Side-chain changes in a nanobody designed against a DUF1566 domain-containing protein

The target, a DUF1566 domain-containing protein from Myxococcota, had the sequence: MKRLLPRLVLGALAIAMPAAAAAPRDPPQYKFFDKDDPTIKDNFTLLEWDRRALITDATWAVADTSCSFLFGNTGRLPTIKELLTILDEDPHEKFEFGKIVFKMIDQDAFDGAQGTPVDLPYWTSTPAPDGKLWTLDFSTGAMVPKLATEKGNARCVR

The starting binder, a nanobody (VHH) of 118 residues, was: EVQLVESGGGLVQPGGSLRLSCTASGMIFKIWAMGWYRQAPGNQRELAATIYNKGYTDYADSVKGRFTISRDKNTVYLQMNSLKPEDTAVYYCHLAQISSDDELLEYWGQGTQVTVSS

Structure prediction before any mutation:
Amino acid sequence: MKRLLPRLVLGALAIAMPAAAAAPRDPPQYKFFDKDDPTIKDNFTLLEWDRRALITDATWAVADTSCSFLFGNTGRLPTIKELLTILDEDPHEKFEFGKIVFKMIDQDAFDGAQGTPVDLPYWTSTPAPDGKLWTLDFSTGAMVPKLATEKGNARCVR
Amino acid sequence: EVQLVESGGGLVQPGGSLRLSCTASGMIFKIWAMGWYRQAPGNQRELAATIYNKGYTDYADSVKGRFTISRDKNTVYLQMNSLKPEDTAVYYCHLAQISSDDELLEYWGQGTQVTVSS
């Protein structure tokens, strides 16, 4: 009697196991209720983010005030630590307007009506040295200190 | 100086429709958002609908599917369909714009009464 073992092992490949029986041990980071929902919840941090690209090419003061206006006036700029929690260190490339574009952010979660522009770094509320404020560049993952009078984008949170 | 002139309020039966309009004039720079807030007697002013400069919109949950906001230049419109008695309020036009000094400034209209009653 030869070689039943290999086939039984393959039957044990019902390892299907992995997929069907096991939801991931942890829930996915982002949970969608509706693709048209303007916000998304991060299940790891419990923070709720604006999915949209509402605040672009703005000084820190305009970005801060604009964020405070959102979510029934409960919005704010994130801290640098909070903003880093939505940085995707293993991004997928995407073609936009005939170019390859790298965005270090979940483009399904934050690709609402217009996606996430990466032409400017994103403001935070965290002070940097020399009277600057920390920003995050989603095209490179770099933290960049900027003067409040310079221009940046913003991703609001609550 | 900026002025917001609302029109289109009034009395309507439940299930009826109204269209509000608001025109901004004066020192208009870079409009960031225009919209409508409402205040019923005894309540705080709450968002009804806002449209942003990139075409994004926000609606209160209580009006989604019934109200439609739109903007043409300095004029914002609110189409209100399937009106309910709980929509009875003073509706205030709201403008947020970015000044020449890079400040976000807010402006409010005087309000227009909407009454939904049998």
């Amino acid at each position: 009697m030869k070689r039943l073992l290999p086939r039984l092992v393959l039957g044990a490949l019902a390892i299907a196991m992995p997929a069907a029986a096991a939801a991931p041990r942890d829930p996915p980071q982002y949970k969608f209720f509706d693709k048209d929902d303007p916000t998304i919840k991060d299940n790891f941090t419990l923070l709720e983010w604006d999915r949209r690209a509402l605040i672009t090419d703005a000084t820190w003061a305009v970005a801060d005030t604009s964020c405070s206006f959102l979510f029934g006036n409960t919005g704010r700029l994130p801290t640098i630590k909070e903003l880093l929690t939505i940085l995707d260190e293993d991004p997928h490339e995407k073609f936009e307007f005939g170019k390859i574009v790298f965005k270090m952010i979940d483009q399904d979660a934050f690709d609402g009506a217009q996606g996430t522009p990466v032409d400017l770094p994103y403001w935070t509320s965290t002070p940097a040295p020399d009277g600057k404020l920390w920003t995050l560049d989603f095209s490179t993952g770099a933290m960049v200190p900027k003067l409040a009078t310079e221009k940046g984008n913003a991703r609001c949170v609550r | 100086e900026v002025q917001l002139v609302e029109s289109g309020g009034g009395l309507v039966q439940p299930g009826g429709s109204l269209r509000l309009s608001c025109t901004a004039s004066g020192m208009i720079f870079k409009i960031w958002a225009m919209g409508w807030y409402r205040q019923a007697p005894g309540n705080q002013r709450e968002l009804a609908a806002t449209i942003y400069n990139k075409g994004y919109t926000d609606y209160a949950d209580s009006v989604k599917g019934r109200f439609t906001i739109s903007r043409d230049k300095n004029t914002v419109y609110l189409q209100m369909n399937s009106l309910k008695p709980e929509d009875t309020a003073v509706y205030y036009c709201h403008l947020a714009q970015i000044s020449s000094d890079d400040e976000l400034l807010e402006y409010w209209g005087q309000g227009t009464q909407v009454t939904v009653s049998s």

Both chains are numbered sequentially, without an antibody numbering scheme. The site combined a target helix carrying V62, T65, S66 and F69 with loop residues including R52, A53, L54, T56, T59, L70 and Q114. The binder's CDR1 and CDR3 lay mainly against the helix, and its CDR2 against the loops. All structures and effects on binding were computed from models of the interface, and none was measured. Each design was made from, and compared with, the working design, meaning the best one up to that point.

1. The first design combined Y52H and K54N in CDR2. Binder Y52 had rested on target L54 and L70, while binder K54 made hydrogen bonds to target T56 and the backbone of Q114. The pair was predicted to weaken binding and was not kept. No reliable placement emerged, but histidine may have covered the leucines less well, and asparagine may have been too short to reach the lysine's partners.

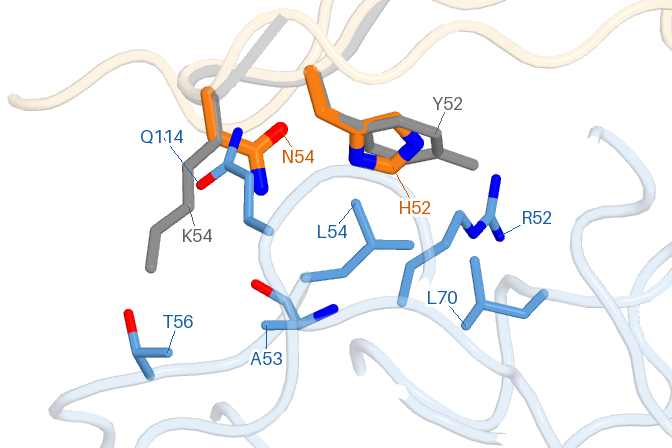
Binder changes Y52H and K54N near target L54, T56, L70 and Q114, with old side chains in gray, new ones in orange and target residues in blue. These views use one predicted model apiece and draw its polar contacts as dashes; the text counts only contacts that most of the models share.

2. K54Y and Y56N replaced the same lysine and a tyrosine that lay against target R52, A53, L54 and Q114. This design was predicted to bind worse, and the starting sequence was retained. Its position on the target was uncertain. Losing the lysine's hydrogen bonds or the broad surface of binder Y56 could each have contributed.

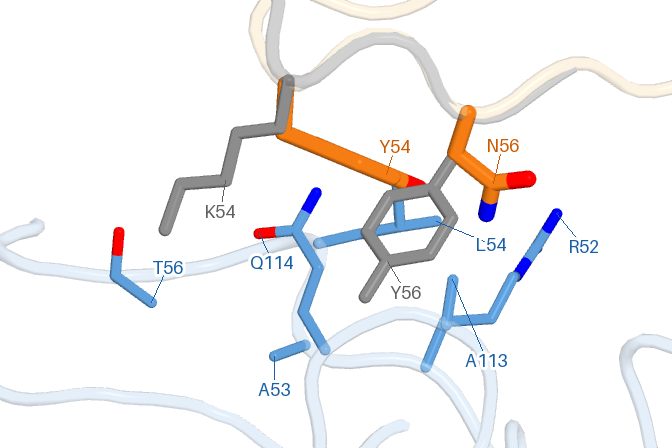
Binder changes K54Y and Y56N beside target R52, A53, L54, T56 and Q114.

3. Y52F and Y56R altered both of these CDR2 tyrosines, the first on target L54 and L70 and the second on target R52, A53, L54 and Q114. Predicted binding was much stronger, and this became the working design. Binder F52 lay against target F69 and L70, while binder R56 contacted P38, L54 and L70 and formed a salt bridge with D50. Binder W32, already on target S66 and F69, added contacts with L54 and I55 and a hydrogen bond to the S66 backbone. Two polar links disappeared, from binder K54 to target T56 and from binder D58 to target R52. A ring without a hydroxyl probably suited the nonpolar patch, and arginine could lie along the leucines while reaching an acid, but neither change could be credited alone.

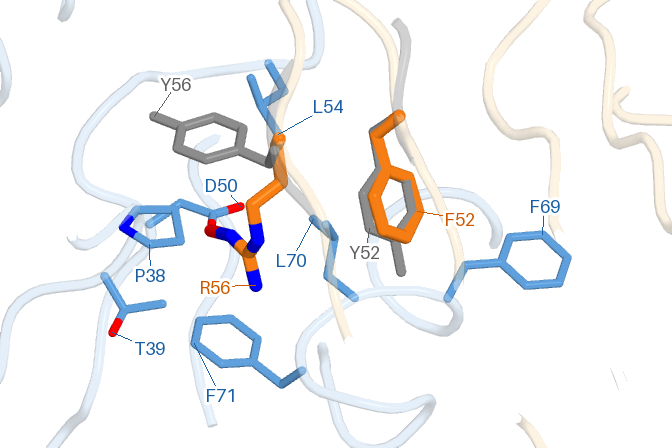
Binder changes Y52F and Y56R among target P38, D50, L54, F69 and L70.

4. G55D replaced a CDR2 glycine with no consistent target contact, and I98V shortened a CDR3 residue resting on target V62. Together they were computed to be favorable, and both entered the working design. Binder V98 still met V62, and D55 formed no lasting contact. Elsewhere, binder D102 gained a contact with target T59, and binder L104 lost one with S66. CDR3 may have settled differently along the helix, although these shifts did not clearly explain the gain.

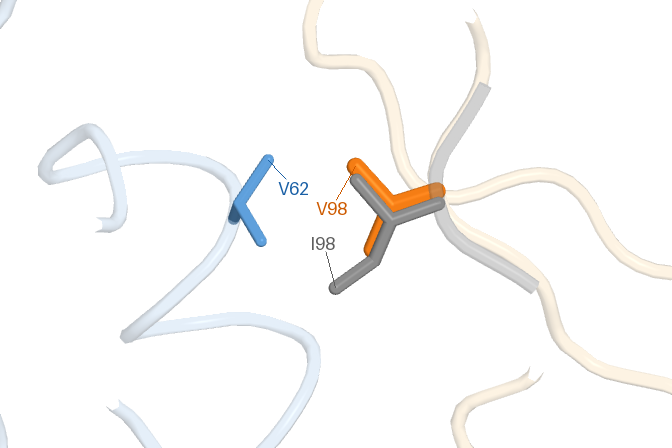
Binder change I98V next to target V62.

5. The next changes were W32L and D58F. Binder W32 had spanned target L54, I55, S66, F69 and L70 and bonded to the S66 backbone, while binder D58 made a hydrogen bond to the backbone of F71. The design was predicted to bind much worse and was dropped. The complex could not be modelled with confidence. Neither new side chain could form hydrogen bonds, and leucine probably covered too little of the tryptophan's patch.

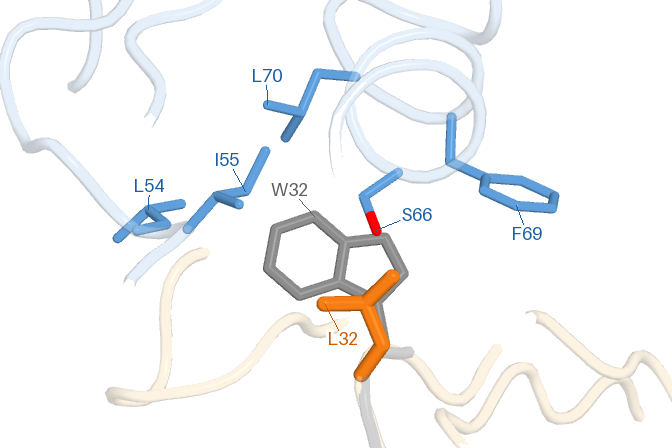
Binder change W32L facing target L54, I55, S66, F69 and L70.

6. F52Y restored a hydroxyl to the ring lying on target F69 and L70, and E103T replaced a glutamate that only grazed V62. These changes were predicted to weaken binding greatly and were not carried forward. No dependable pose was found. Since binder E103 contributed so little contact, a hydroxyl in nonpolar surroundings was the likelier cause, though an effect on CDR3 shape remained possible.

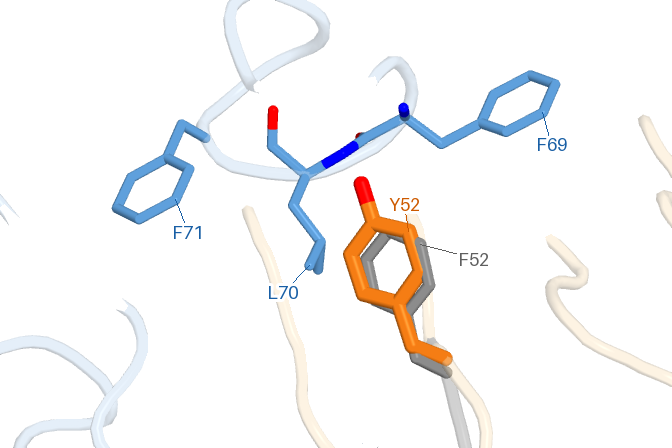
Binder change F52Y near target F69, L70 and F71.

7. N53Y and D58T replaced two CDR2 residues that made hydrogen bonds to the target backbone, at L54 and F71 respectively. Predicted binding was far weaker, so the working design stood. The binder's placement was unresolved. Backbone bonds demand close geometry, which a bulky tyrosine or a shorter, branched threonine may have failed to reproduce.

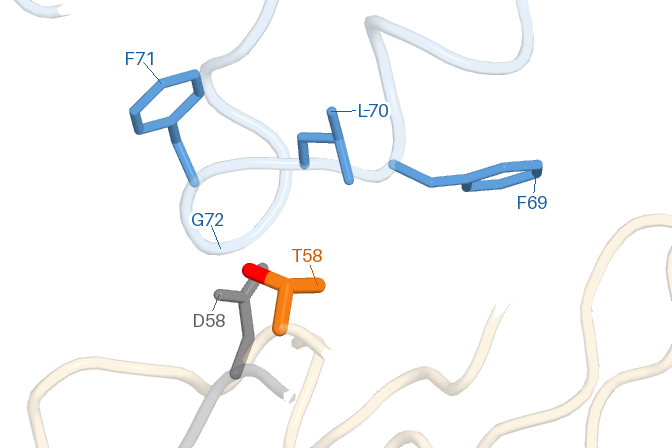
Binder change D58T beside target F69, L70, F71 and G72.

8. F52L exchanged the ring on target F69 and L70 for an aliphatic group. It came with D102A, at an aspartate that touched target T59 and formed a salt bridge with K151. The combination was computed to be highly unfavorable and was discarded. The model gave no trustworthy arrangement. Alanine could not keep the salt bridge, and leucine may have fitted the patch less well than a flat ring.

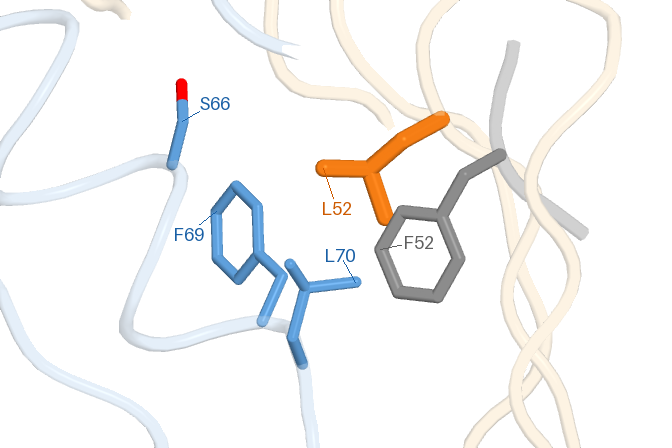
Binder change F52L near target S66, F69 and L70.

9. R56N and D102S neutralized two charged residues. Binder R56 had paired with target D50 and lain on P38, L54 and L70, while binder D102 paired with K151 and touched T59. This design was predicted to bind far worse and was set aside. Its docking was uncertain, plausibly because both salt bridges were removed together with the arginine's long nonpolar stem.

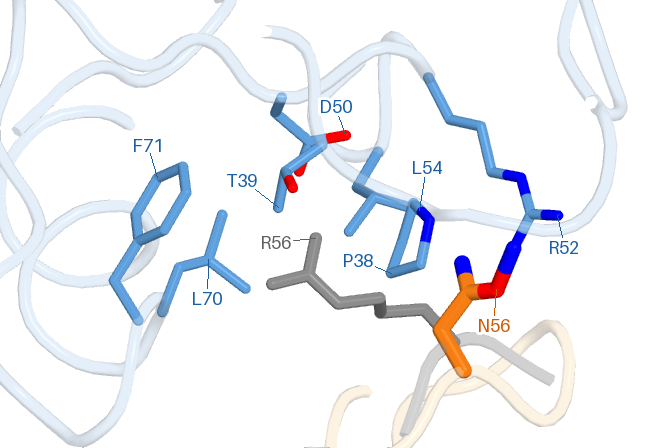
Binder change R56N with target P38, D50, L54 and L70.

10. F52Y and V98I returned two positions to their starting residues, replacing the phenylalanine on target F69 and L70 and the valine on V62. Predicted binding was much weaker, and neither reversion was kept. No convincing pose resulted. Binder I98 had been compatible with the interface in design 3, whereas F52Y also appeared in design 6. Suspicion therefore fell on the hydroxyl, although tyrosine had been accommodated in the starting interface and the change was never tested alone.

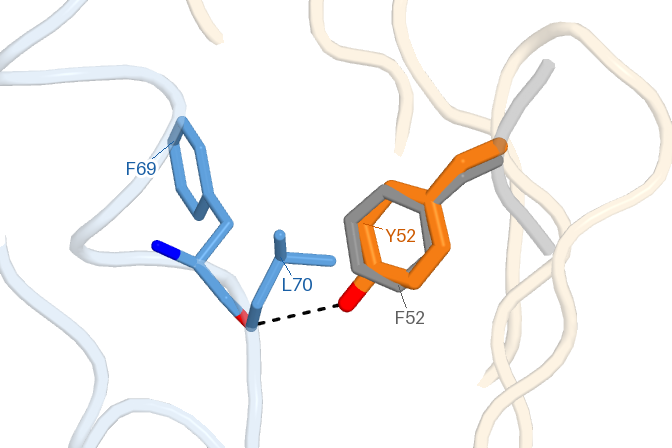
Binder change F52Y against target F69 and L70.

11. W32Y altered the tryptophan that bridged target L54 and I55 to S66, F69 and L70, and E106Y replaced a glutamate lying against F69. The pair was predicted to weaken binding sharply and was not adopted. The binder could not be placed reliably. Tyrosine may have lacked the indole's breadth and its bond to the S66 backbone, or a new ring at binder position 106 may have crowded F69.

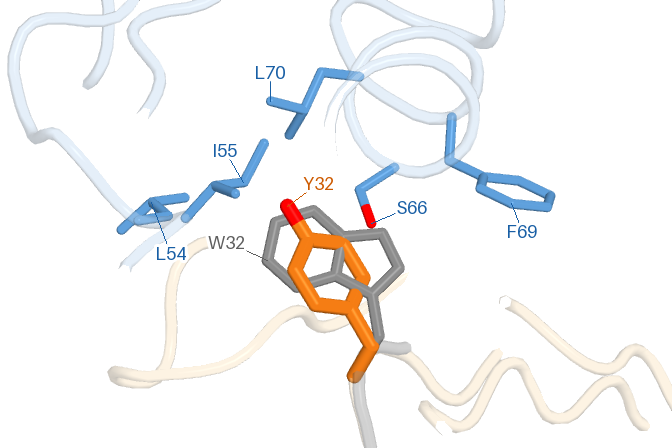
Binder change W32Y facing target L54, I55, S66, F69 and L70.

12. F52M and N53W changed adjacent CDR2 residues, one resting on target F69 and L70 and the other bonded to the backbone of L54. They were computed to be strongly unfavorable, leaving the working design unchanged. The geometry of the complex remained in doubt. Flexible methionine may have been a poor substitute for the ring, and tryptophan was probably too large for the asparagine's place.

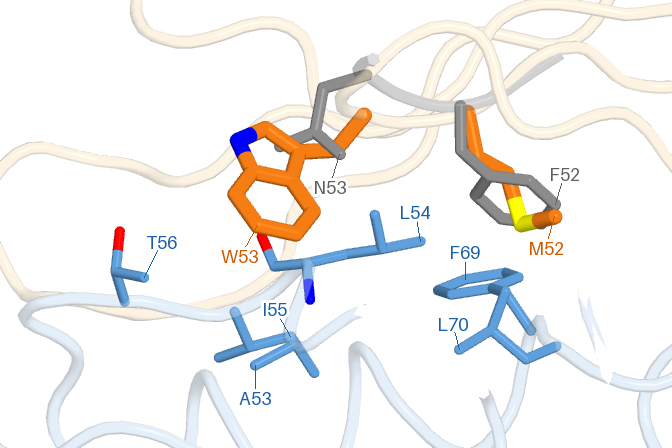
Binder changes F52M and N53W near target L54, I55, F69 and L70.

13. In CDR3, D102Y replaced the aspartate at target T59 and K151, and L104T replaced a leucine lying on T65 and F69. Much weaker binding was predicted, and the design was abandoned. No well-defined complex emerged. The likely costs were the lost charge pair and a smaller, more polar side chain against the helix.

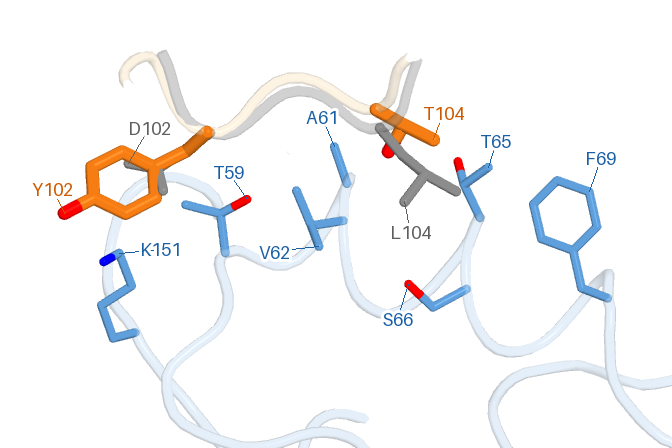
Binder changes D102Y and L104T along target T59, T65, F69 and K151.

14. K54T shortened a lysine that now lay on target L54, and D102R reversed the charge beside T59 and K151. This design was predicted to bind much worse and was not retained. The binder adopted a different pose, with its T54 against target D90. Binder R102 formed a salt bridge with target E89, bonded to the T140 backbone and contacted T140, G141 and A142. Repulsion from K151 may have disfavored the earlier pose, and the new contacts apparently did not compensate.

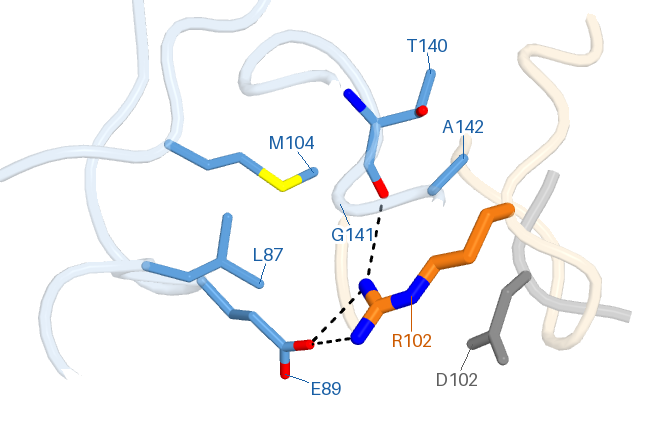
Binder change D102R with target E89, T140, G141 and A142.

15. A96K and E106D changed two CDR3 residues that both touched target F69. Predicted binding was far weaker, and neither change was kept. The model did not settle on a credible placement. A long, charged lysine may not have fitted where alanine met the ring, while aspartate may have fallen short of it.

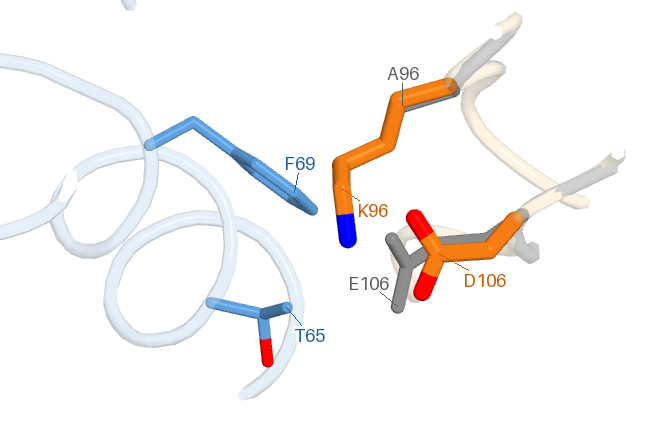
Binder changes A96K and E106D beside target T65 and F69.

The best design overall was design 4, which carried Y52F, G55D, Y56R and I98V. It had a confidently modelled interface and was predicted to bind much better than the start. Its sequence was: EVQLVESGGGLVQPGGSLRLSCTASGMIFKIWAMGWYRQAPGNQRELAATIFNKDRTDYADSVKGRFTISRDKNTVYLQMNSLKPEDTAVYYCHLAQVSSDDELLEYWGQGTQVTVSS

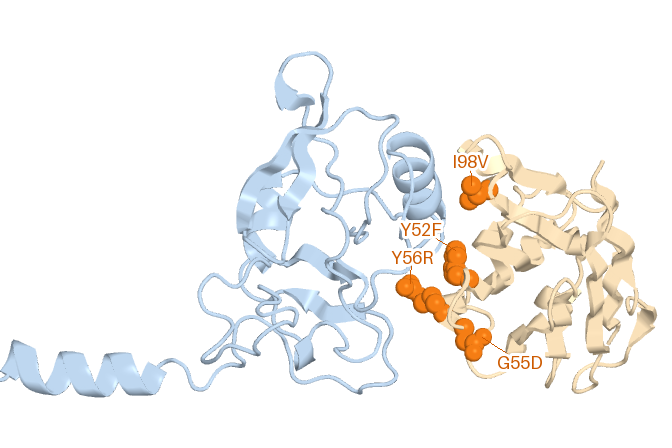
The final complex, with the target in pale blue, the binder in pale orange and side chains that differ from the start as orange spheres.

The predictions favored close coverage of the nonpolar patch formed by target L54, F69 and L70. This came from tryptophan at binder position 32 and phenylalanine at 52, with binder H94, A96, L104 and E106 also surrounding F69 and a small hydrophobic residue at 98 meeting V62. Around the patch, they favored complementary charges, with binder R56 facing target D50 and binder D102 facing K151. Short polar residues, binder N53 and D58, bonded to the target backbone. The binder's framework also contributed, through a hydrogen bond from Y37 to target N73 and a contact from L47 to G72.

The predictions argued against smaller residues at binder position 32, tyrosine or aliphatic residues in place of F52, bulk at 53 or 96, and loss of either salt bridge or of the backbone bond at 58. Because changes were always made in pairs, each of these preferences remained an inference.